# Design review: a nanobody against a Chloroflexota YlbF family regulator

The starting design is a 119-residue nanobody (VHH) set against helices and a loop of a YlbF family regulator from Chloroflexota, possibly a single domain of that protein. Every structure and binding effect described here is computed, not measured.

Target sequence: MAHEVLDRAHLEAMLVRLVPGQTPEKALARLLLEEAQRRLIRYRKMDRDFRQKYQVPFETFRERMLEMALSFEEEQDYFDWEMAVTGIEEMLKAIEELGSFDLL

Starting design: QVQLVESGGGLVQAGGSLRLSCAASGSISNIVVMGWYRQAPGKQRELVATITSSGSTNYADSVKGRFTISRDNAKNTVYLQMNSLKPEDTAVYYCRHITLRGRLTKPYWGQGTQVTVSS

The predicted pose of the binder on its target:
């Protein structure tokens, strides 16, 4: 029995089905844009929640981590917070890039 | 990829001592924090001790005064001297390094070494 192979034709058909009325390329770009926007919202919430929890800017908290002034819980929060801050930057860059494809 | 490798675990009677060491299996640079964690069966992994590149240390209350962390920066190796061991120190001990590249940190974990303290 041959396994169903995920190839370009199958992907393109699925893209058009999920985002009707678009070329497969625009459908993919729209889906990626929507995912990036959802992730941006989540990362911004995480950043906001950590700022509220610790009452300092991320860079101040980072300095504390590098000097080992954080408890174990705070150290675990640091990695989540760094991911959020980094993720905000990456999602904004992705959103800008994906928006440029809509004009083509 | 870089792996951390722990050694020095084993079986020891209560009141005894063990020395753990942890070395990287490949090239790893800019390690800013080295540390030891442990996990007993059915419990969450917990911090034991950390040491920064400047030599600042932090210890869990349960091990303070009994355990000593140290590092050899030339070898990128971290040690844990464990004295006055108790049965409640029984766990798998994991080493962890935090590296810095640009502004991003990255943790590396070892596979763990068993420490068993018999009463």
């Amino acid at each position: 029995m041959a396994h169903e192979v995920l190839d370009r034709a199958h992907l393109e058909a699925m893209l058009v089905r999920l985002v009707p009325g678009q070329t497969p390329e625009k459908a993919l770009a729209r889906l990626l844009l929507e995912e990036a926007q959802r992730r941006l919202i989540r990362y911004r919430k995480m950043d906001r929640d950590f700022r509220q929890k610790y009452q300092v800017p991320f860079e101040t908290f980072r300095e504390r981590m590098l000097e080992m002034a954080l408890s174990f819980e705070e150290e675990q929060d640091y990695f989540d917070w760094e991911m959020a801050v980094t993720g905000i930057e990456e999602m904004l860059k992705a959103i800008e890039e994906l928006g440029s494809f809509d004009l083509l | 990829q870089v792996q951390l490798v722990e050694s020095g675990g084993g079986l020891v009677q209560a009141g005894g001592s063990l020395r753990l060491s942890c070395a990287a299996s490949g090239s790893i640079s800019n390690i800013v924090v080295m540390g030891w964690y442990r996990q007993a069966p059915g419990k969450q992994r917990e911090l034991v001790a950390t040491i920064t590149s400047s030599g600042s240390t932090n210890y869990a209350d349960s091990v303070k005064g009994r355990f000593t962390i140290s590092r050899d920066n030339a070898k990128n190796t971290v040690y844990l001297q464990m004295n006055s061991l108790k049965p409640e120190d029984t766990a798998v001990y994991y080493c962890r390094h935090i590296t810095l590249r640009g502004r991003l940190t990255k943790p590396y974990w070892g596979q763990g070494t068993q420490v068993t303290v018999s009463s």

Numbering runs sequentially along each chain rather than following an antibody scheme. The binder's Val33 (CDR1), Thr50 and Thr52 (CDR2) gather around target loop residue Met68, while framework Tyr37 and Leu47 rest on target Phe72. CDR3 lies along the helices, where Arg96 forms a salt bridge with target Glu75, and Ile98 and Pro107 touch target Phe79. Each trial mutates the parent sequence, meaning the best design so far.

## Trial 1: p.Arg103Leu and p.Leu104Thr

The thing to know about p.Arg103Leu with p.Leu104Thr is that the pair weakens the predicted interaction. In the parent's CDR3, Arg103 pairs with target Glu59 and hydrogen-bonds through its backbone to target Arg62, despite their like charges. Leu104 lies against target Thr86. The variant has no reliable pose, so any cost from losing the salt bridge or shrinking Leu104 is conjecture.

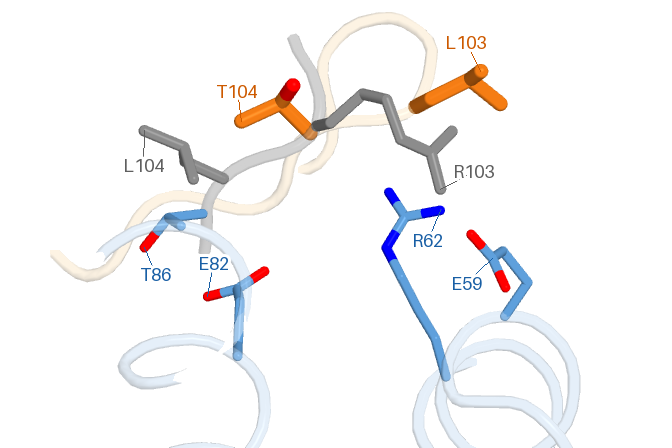
Binder mutations p.Arg103Leu and p.Leu104Thr with target Glu59, Arg62, Glu82 and Thr86, showing old side chains in gray, new ones in orange and target residues in blue. Dashes in these pictures mark polar contacts in a single prediction; the description keeps to bonds found in a majority of the models.

## Trial 2: p.Ser54Arg and p.Arg96Asp

In this binder, p.Ser54Arg with p.Arg96Asp reduces predicted binding. CDR2's Ser54 only grazes target Glu67, whereas Arg96 holds the salt bridge to target Glu75. An aspartate there would face another acid, a plausible source of repulsion, though no dependable pose emerges.

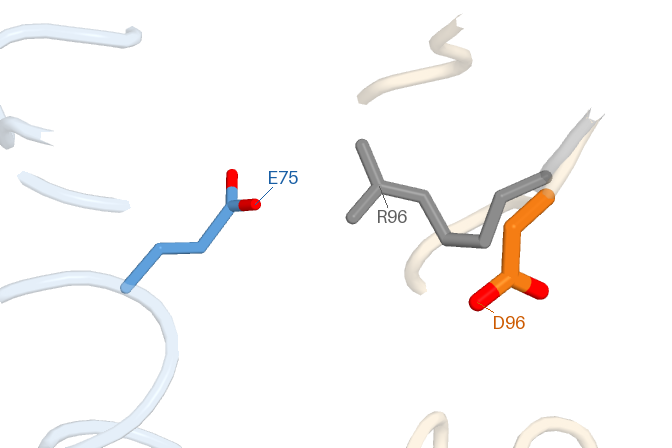
Binder p.Arg96Asp, overlaid on the parent's pose, with target Glu75.

## Trial 3: p.Thr50Val, p.Arg96Leu and p.Thr105Ala

Next come p.Thr50Val, p.Arg96Leu and p.Thr105Ala, and the predicted call is sharply reduced binding. Valine keeps roughly Thr50's shape beside target Met68, but leucine cannot pair with target Glu75. Alanine removes CDR3 Thr105's hydroxyl, which bonds to target Glu82, and some of its bulk against target Met65. With the pose uncertain, these possible costs cannot be separated.

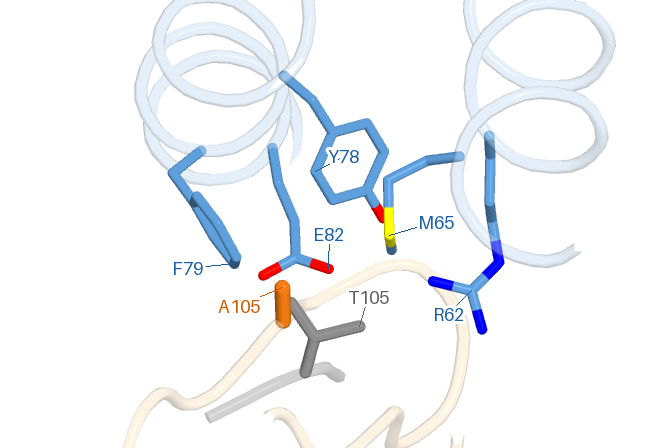
Binder p.Thr105Ala, overlaid on the parent's pose, with target Arg62, Met65, Tyr78, Phe79 and Glu82.

## Trial 4: p.Thr50Leu, p.Ser54Arg and p.Thr105Arg

Benchmarked against the parent sequence, the p.Thr50Leu, p.Ser54Arg and p.Thr105Arg variant ranks far lower for predicted binding. It cannot be placed with confidence. Leucine may crowd target Met68, and although the arginines replace residues near target Glu67 and Glu82, a nearby opposite charge does not guarantee room for a long side chain.

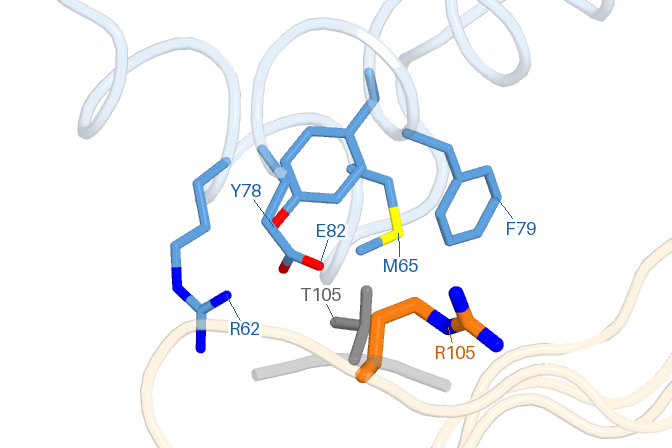
Binder p.Thr105Arg, overlaid on the parent's pose, with target Arg62, Met65, Tyr78, Phe79 and Glu82.

## Trial 5: p.Asn58Ile and p.Thr105Leu

For the p.Asn58Ile and p.Thr105Leu variant, the predicted strength of binding grows. In CDR2, Asn58 merely brushes target Leu70, while Ile58 settles against target Ala69. Leu105 gives up the side-chain hydrogen bond to target Glu82 but keeps the backbone one, and extends its packing from target Met65 to Leu66, Tyr78 and Phe79. Covering this hydrophobic patch probably outweighs the lost bond, though either mutation could supply the gain. Both carry forward.

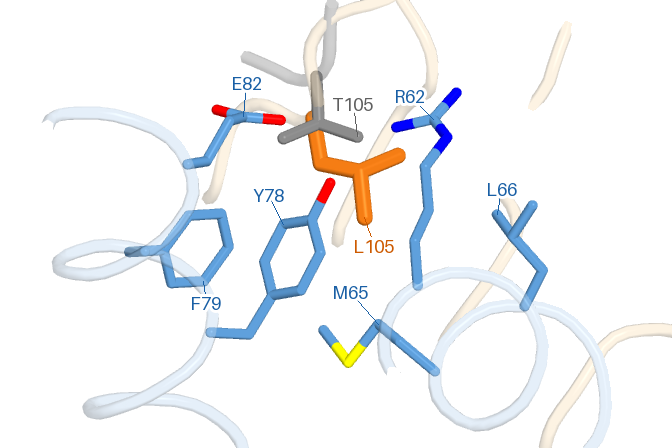
Binder p.Thr105Leu with target Arg62, Met65, Leu66, Tyr78, Phe79 and Glu82.

## Trial 6: p.Arg103Phe and p.Leu104Phe

The prediction for p.Arg103Phe with p.Leu104Phe is improved binding to the target. In this parent, Arg103 offers only its backbone hydrogen bond to target Arg62. Phe103 keeps that bond and packs against target Phe58, Arg62, Glu82 and Thr86, while Phe104 adds target Thr86 to leucine's contact with Glu82. Broad rings seem to suit this surface, since even charged side chains have nonpolar stems to cover. Elsewhere, Arg96 gains a hydrogen bond to target Gln76, and Leu105 leaves target Phe79. Both mutations join the parent sequence.

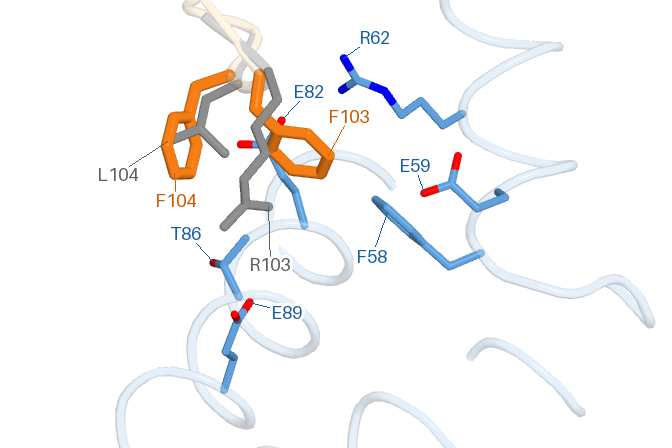
Binder p.Arg103Phe and p.Leu104Phe with target Phe58, Glu59, Arg62, Glu82, Thr86 and Glu89.

## Trial 7: p.Arg96Lys and p.Ile98Trp

Together, p.Arg96Lys and p.Ile98Trp greatly weaken the predicted interaction. Arg96 now engages target Phe72, Glu75 and Gln76, and Ile98 nestles among target Met65, Glu75 and Phe79. Lysine keeps the charge but lacks arginine's flat, hydrogen-bonding head, and tryptophan may be too large. No trustworthy pose is available to test either idea.

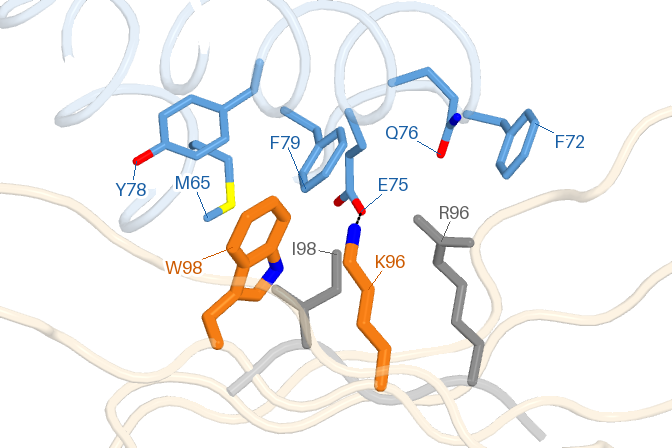
Binder p.Ile98Trp and p.Arg96Lys with target Met65, Phe72, Glu75, Gln76, Tyr78 and Phe79.

## Trial 8: p.Ile98Tyr, p.Leu100Tyr and p.Pro107Gln

In this binder, p.Ile98Tyr, p.Leu100Tyr and p.Pro107Gln cut predicted binding heavily. The pose becomes uncertain. Leu100 hardly reaches target Arg62, but Ile98 and Pro107 both rest on target Phe79, where a bulky ring and a flexible, polar glutamine may fit poorly.

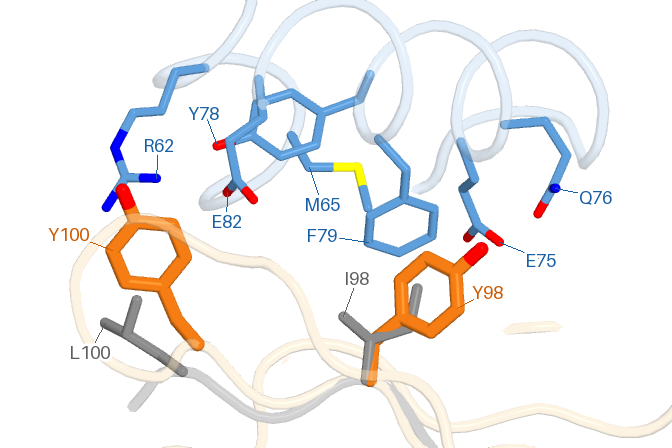
Binder p.Ile98Tyr and p.Leu100Tyr, overlaid on the parent's pose, with target Arg62, Met65, Glu75, Gln76, Tyr78, Phe79 and Glu82.

## Trial 9: p.Arg96Ser, p.Gly102Val and p.Phe104Tyr

With p.Arg96Ser, p.Gly102Val and p.Phe104Tyr, the predicted call is much weaker binding. Serine cannot replace Arg96's salt bridge. Valine may restrict the CDR3 backbone at Gly102, which skims target Arg62, and tyrosine adds a hydroxyl to the ring lying on target Glu82 and Thr86. No convincing pose singles out a cause.

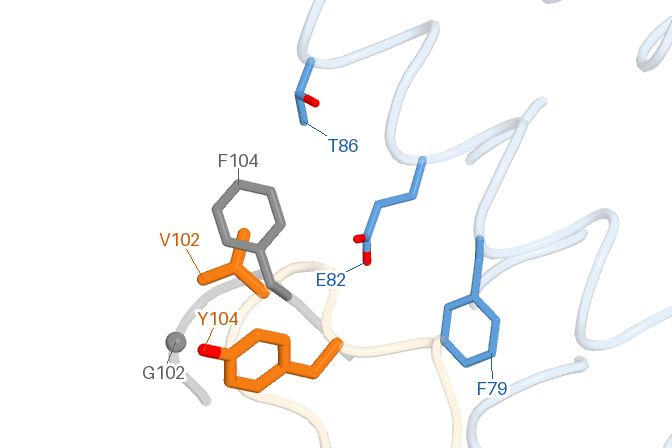
Binder p.Phe104Tyr and p.Gly102Val, overlaid on the parent's pose, with target Phe79, Glu82 and Thr86.

## Trial 10: p.Ser54Asn, p.Ile98Met and p.Gly102Glu

Against the parent sequence, the p.Ser54Asn, p.Ile98Met and p.Gly102Glu variant ranks far lower for predicted binding. Its placement is unreliable. Asparagine could disturb the hydrogen bond Ser54 now makes to target Glu67's backbone, methionine lacks Ile98's compact branching, and glutamate takes away Gly102's flexibility.

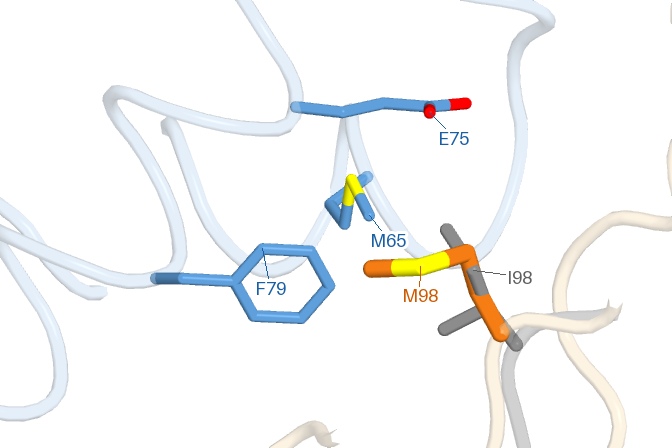
Binder p.Ile98Met, overlaid on the parent's pose, with target Met65, Glu75 and Phe79.

## Trial 11: p.Val32Pro and p.Phe104Leu

For the p.Val32Pro and p.Phe104Leu variant, predicted binding strength shrinks. CDR1's Pro32 touches target Leu66 as valine does, but Leu104 keeps only target Glu82 and loses Thr86, suggesting that the ring's reach matters. Arg96 also loses target Phe72 and Gln76, although Tyr37 gains a hydrogen bond to target Glu75 and Leu105 regains target Phe79.

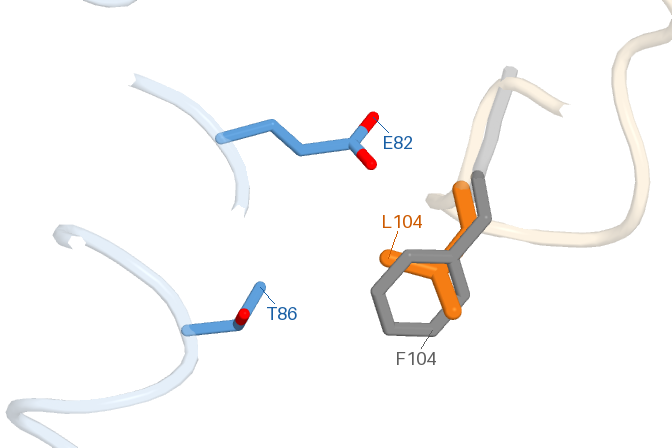
Binder p.Phe104Leu with target Glu82 and Thr86.

## Trial 12: p.Ile31Ser, p.Ser53Arg and p.Thr99Val

The prediction for p.Ile31Ser, p.Ser53Arg and p.Thr99Val is improved binding. The mutations lie in CDR1, CDR2 and CDR3 respectively. Of the old residues, only Ser53 even grazes the target, at Leu66, and none of the new ones touches it consistently. The contacts do not explain the gain. All three carry forward.

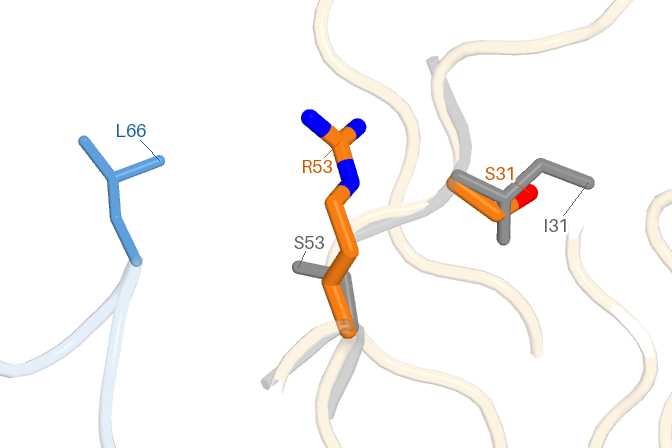
Binder p.Ser53Arg and p.Ile31Ser with target Leu66.

## Trial 13: p.Val32Pro, p.Thr52Ile and p.Leu105Thr

Combining p.Val32Pro, p.Thr52Ile and p.Leu105Thr severely weakens the predicted interaction. No firm pose results. Pro32 is compatible with a pose in trial 11, so suspicion falls more on the others. Isoleucine may crowd Thr52's place against target Glu67, Met68 and Ala69, and threonine would cover less of target Met65, Leu66 and Tyr78 than Leu105 does.

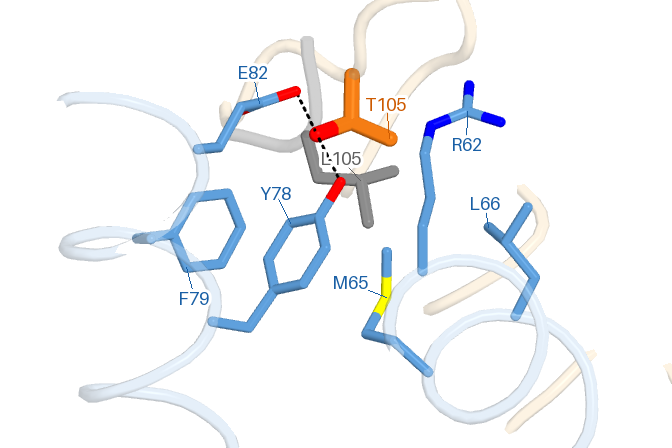
Binder p.Leu105Thr with target Arg62, Met65, Leu66, Tyr78, Phe79 and Glu82.

## Trial 14: p.Ser56Arg and p.Pro107Ile

In this binder, p.Ser56Arg with p.Pro107Ile reduces predicted binding. Ser56 rests on target Met68 and hydrogen-bonds to target Ala69's backbone, whereas arginine only skims that loop. Thr52 and Ser54 both lose target Glu67, and Arg96 loses target Phe72. Ile107 retains target Phe79, Leu105 regains it, and Arg53 forms a salt bridge with target Glu67, but these apparently do not offset CDR2's looser fit.

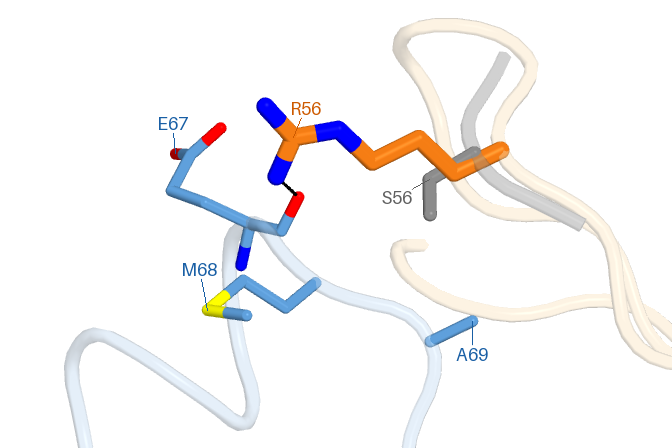
Binder p.Ser56Arg with target Glu67, Met68 and Ala69.

## Trial 15: p.Ile98Leu and p.Arg101Glu

For p.Ile98Leu with p.Arg101Glu, the predicted call is greatly reduced binding. CDR3 position 101 has no stable target contact with either charge. Leu98 keeps target Phe79 but loses Met65 and Glu75, so the position of the side chain's branch may matter. Arg96 loses target Phe72 and Gln76, and Phe103 loses target Glu82, while Tyr37 gains a hydrogen bond to target Glu75.

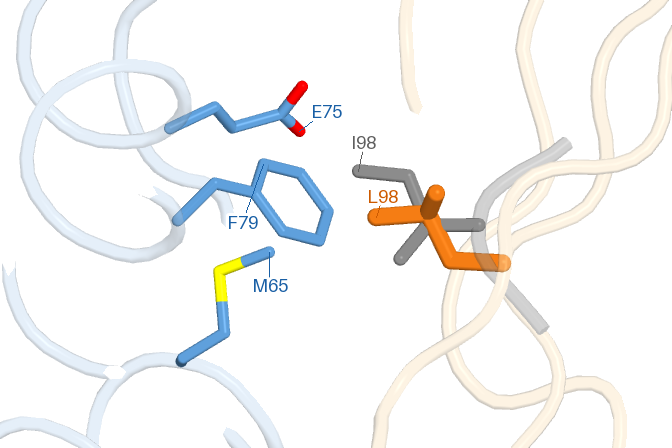
Binder p.Ile98Leu with target Met65, Glu75 and Phe79.

## Trial 16: p.Arg101Glu and p.Pro107Ile

Benchmarked against the parent sequence, the p.Arg101Glu and p.Pro107Ile variant ranks lower for predicted binding. Glu101 again makes no lasting contact. Ile107 keeps target Phe79 and Leu105 regains it, but Arg96 loses target Phe72 and Gln76, and Ile98 loses target Glu75. Reversing a charge or removing proline's rigidity may shift CDR3. The steeper fall in trial 15, which shares Glu101, hints at an added cost from Leu98.

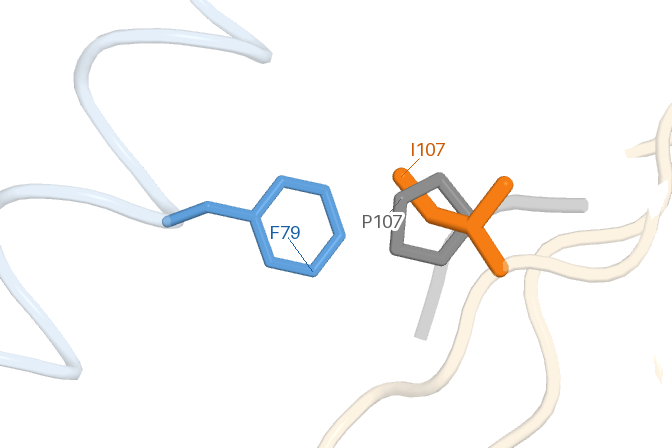
Binder p.Pro107Ile with target Phe79.

## The resulting design

The best design comes from trial 12 and carries p.Ile31Ser, p.Ser53Arg, p.Asn58Ile, p.Thr99Val, p.Arg103Phe, p.Leu104Phe and p.Thr105Leu. It ranks far above the start for predicted binding, with a moderately confident interface.

Final design: QVQLVESGGGLVQAGGSLRLSCAASGSISNSVVMGWYRQAPGKQRELVATITRSGSTIYADSVKGRFTISRDNAKNTVYLQMNSLKPEDTAVYYCRHIVLRGFFLKPYWGQGTQVTVSS

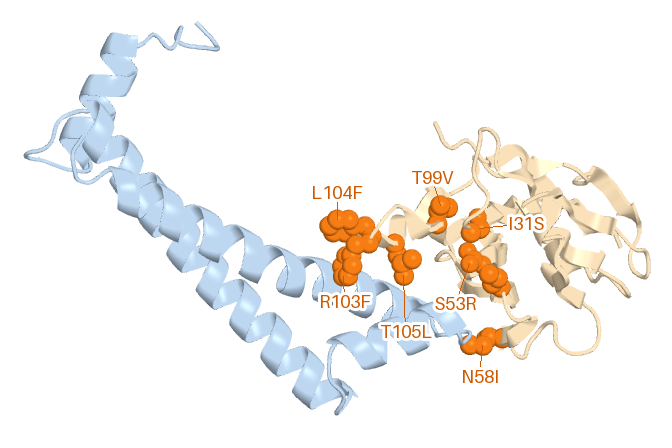
The whole final complex, with the target in pale blue, the binder in pale orange and side chains that differ from the start as orange spheres.

## What this target wants

Because every trial combines mutations, preferences at single positions are inferences. The predictions favor hydrophobic coverage of the target's helices by CDR3: aromatic Phe103 and Phe104 over target Glu82 and Thr86, with Phe103 reaching Phe58 and Arg62, and aliphatic Leu105 on target Met65, Leu66 and Tyr78. They also favor keeping Arg96 paired with target Glu75, and Ile98 and Pro107 against target Phe79.

Along the target's loop, they favor small, polar Thr52, Ser54 and Ser56, with the serines bonding to its backbone, and hydrophobic Ile58 on target Ala69 and Leu70. Binder Val32 on target Leu66, and framework Tyr37 and Trp109 on target Phe72, complete the interface.

The changes to avoid are replacing binder Arg96 or Ile98, even conservatively, enlarging the small CDR2 residues that touch the loop, and putting small or charged side chains at binder position 105. Every variant containing such a change is predicted to bind less well than its parent.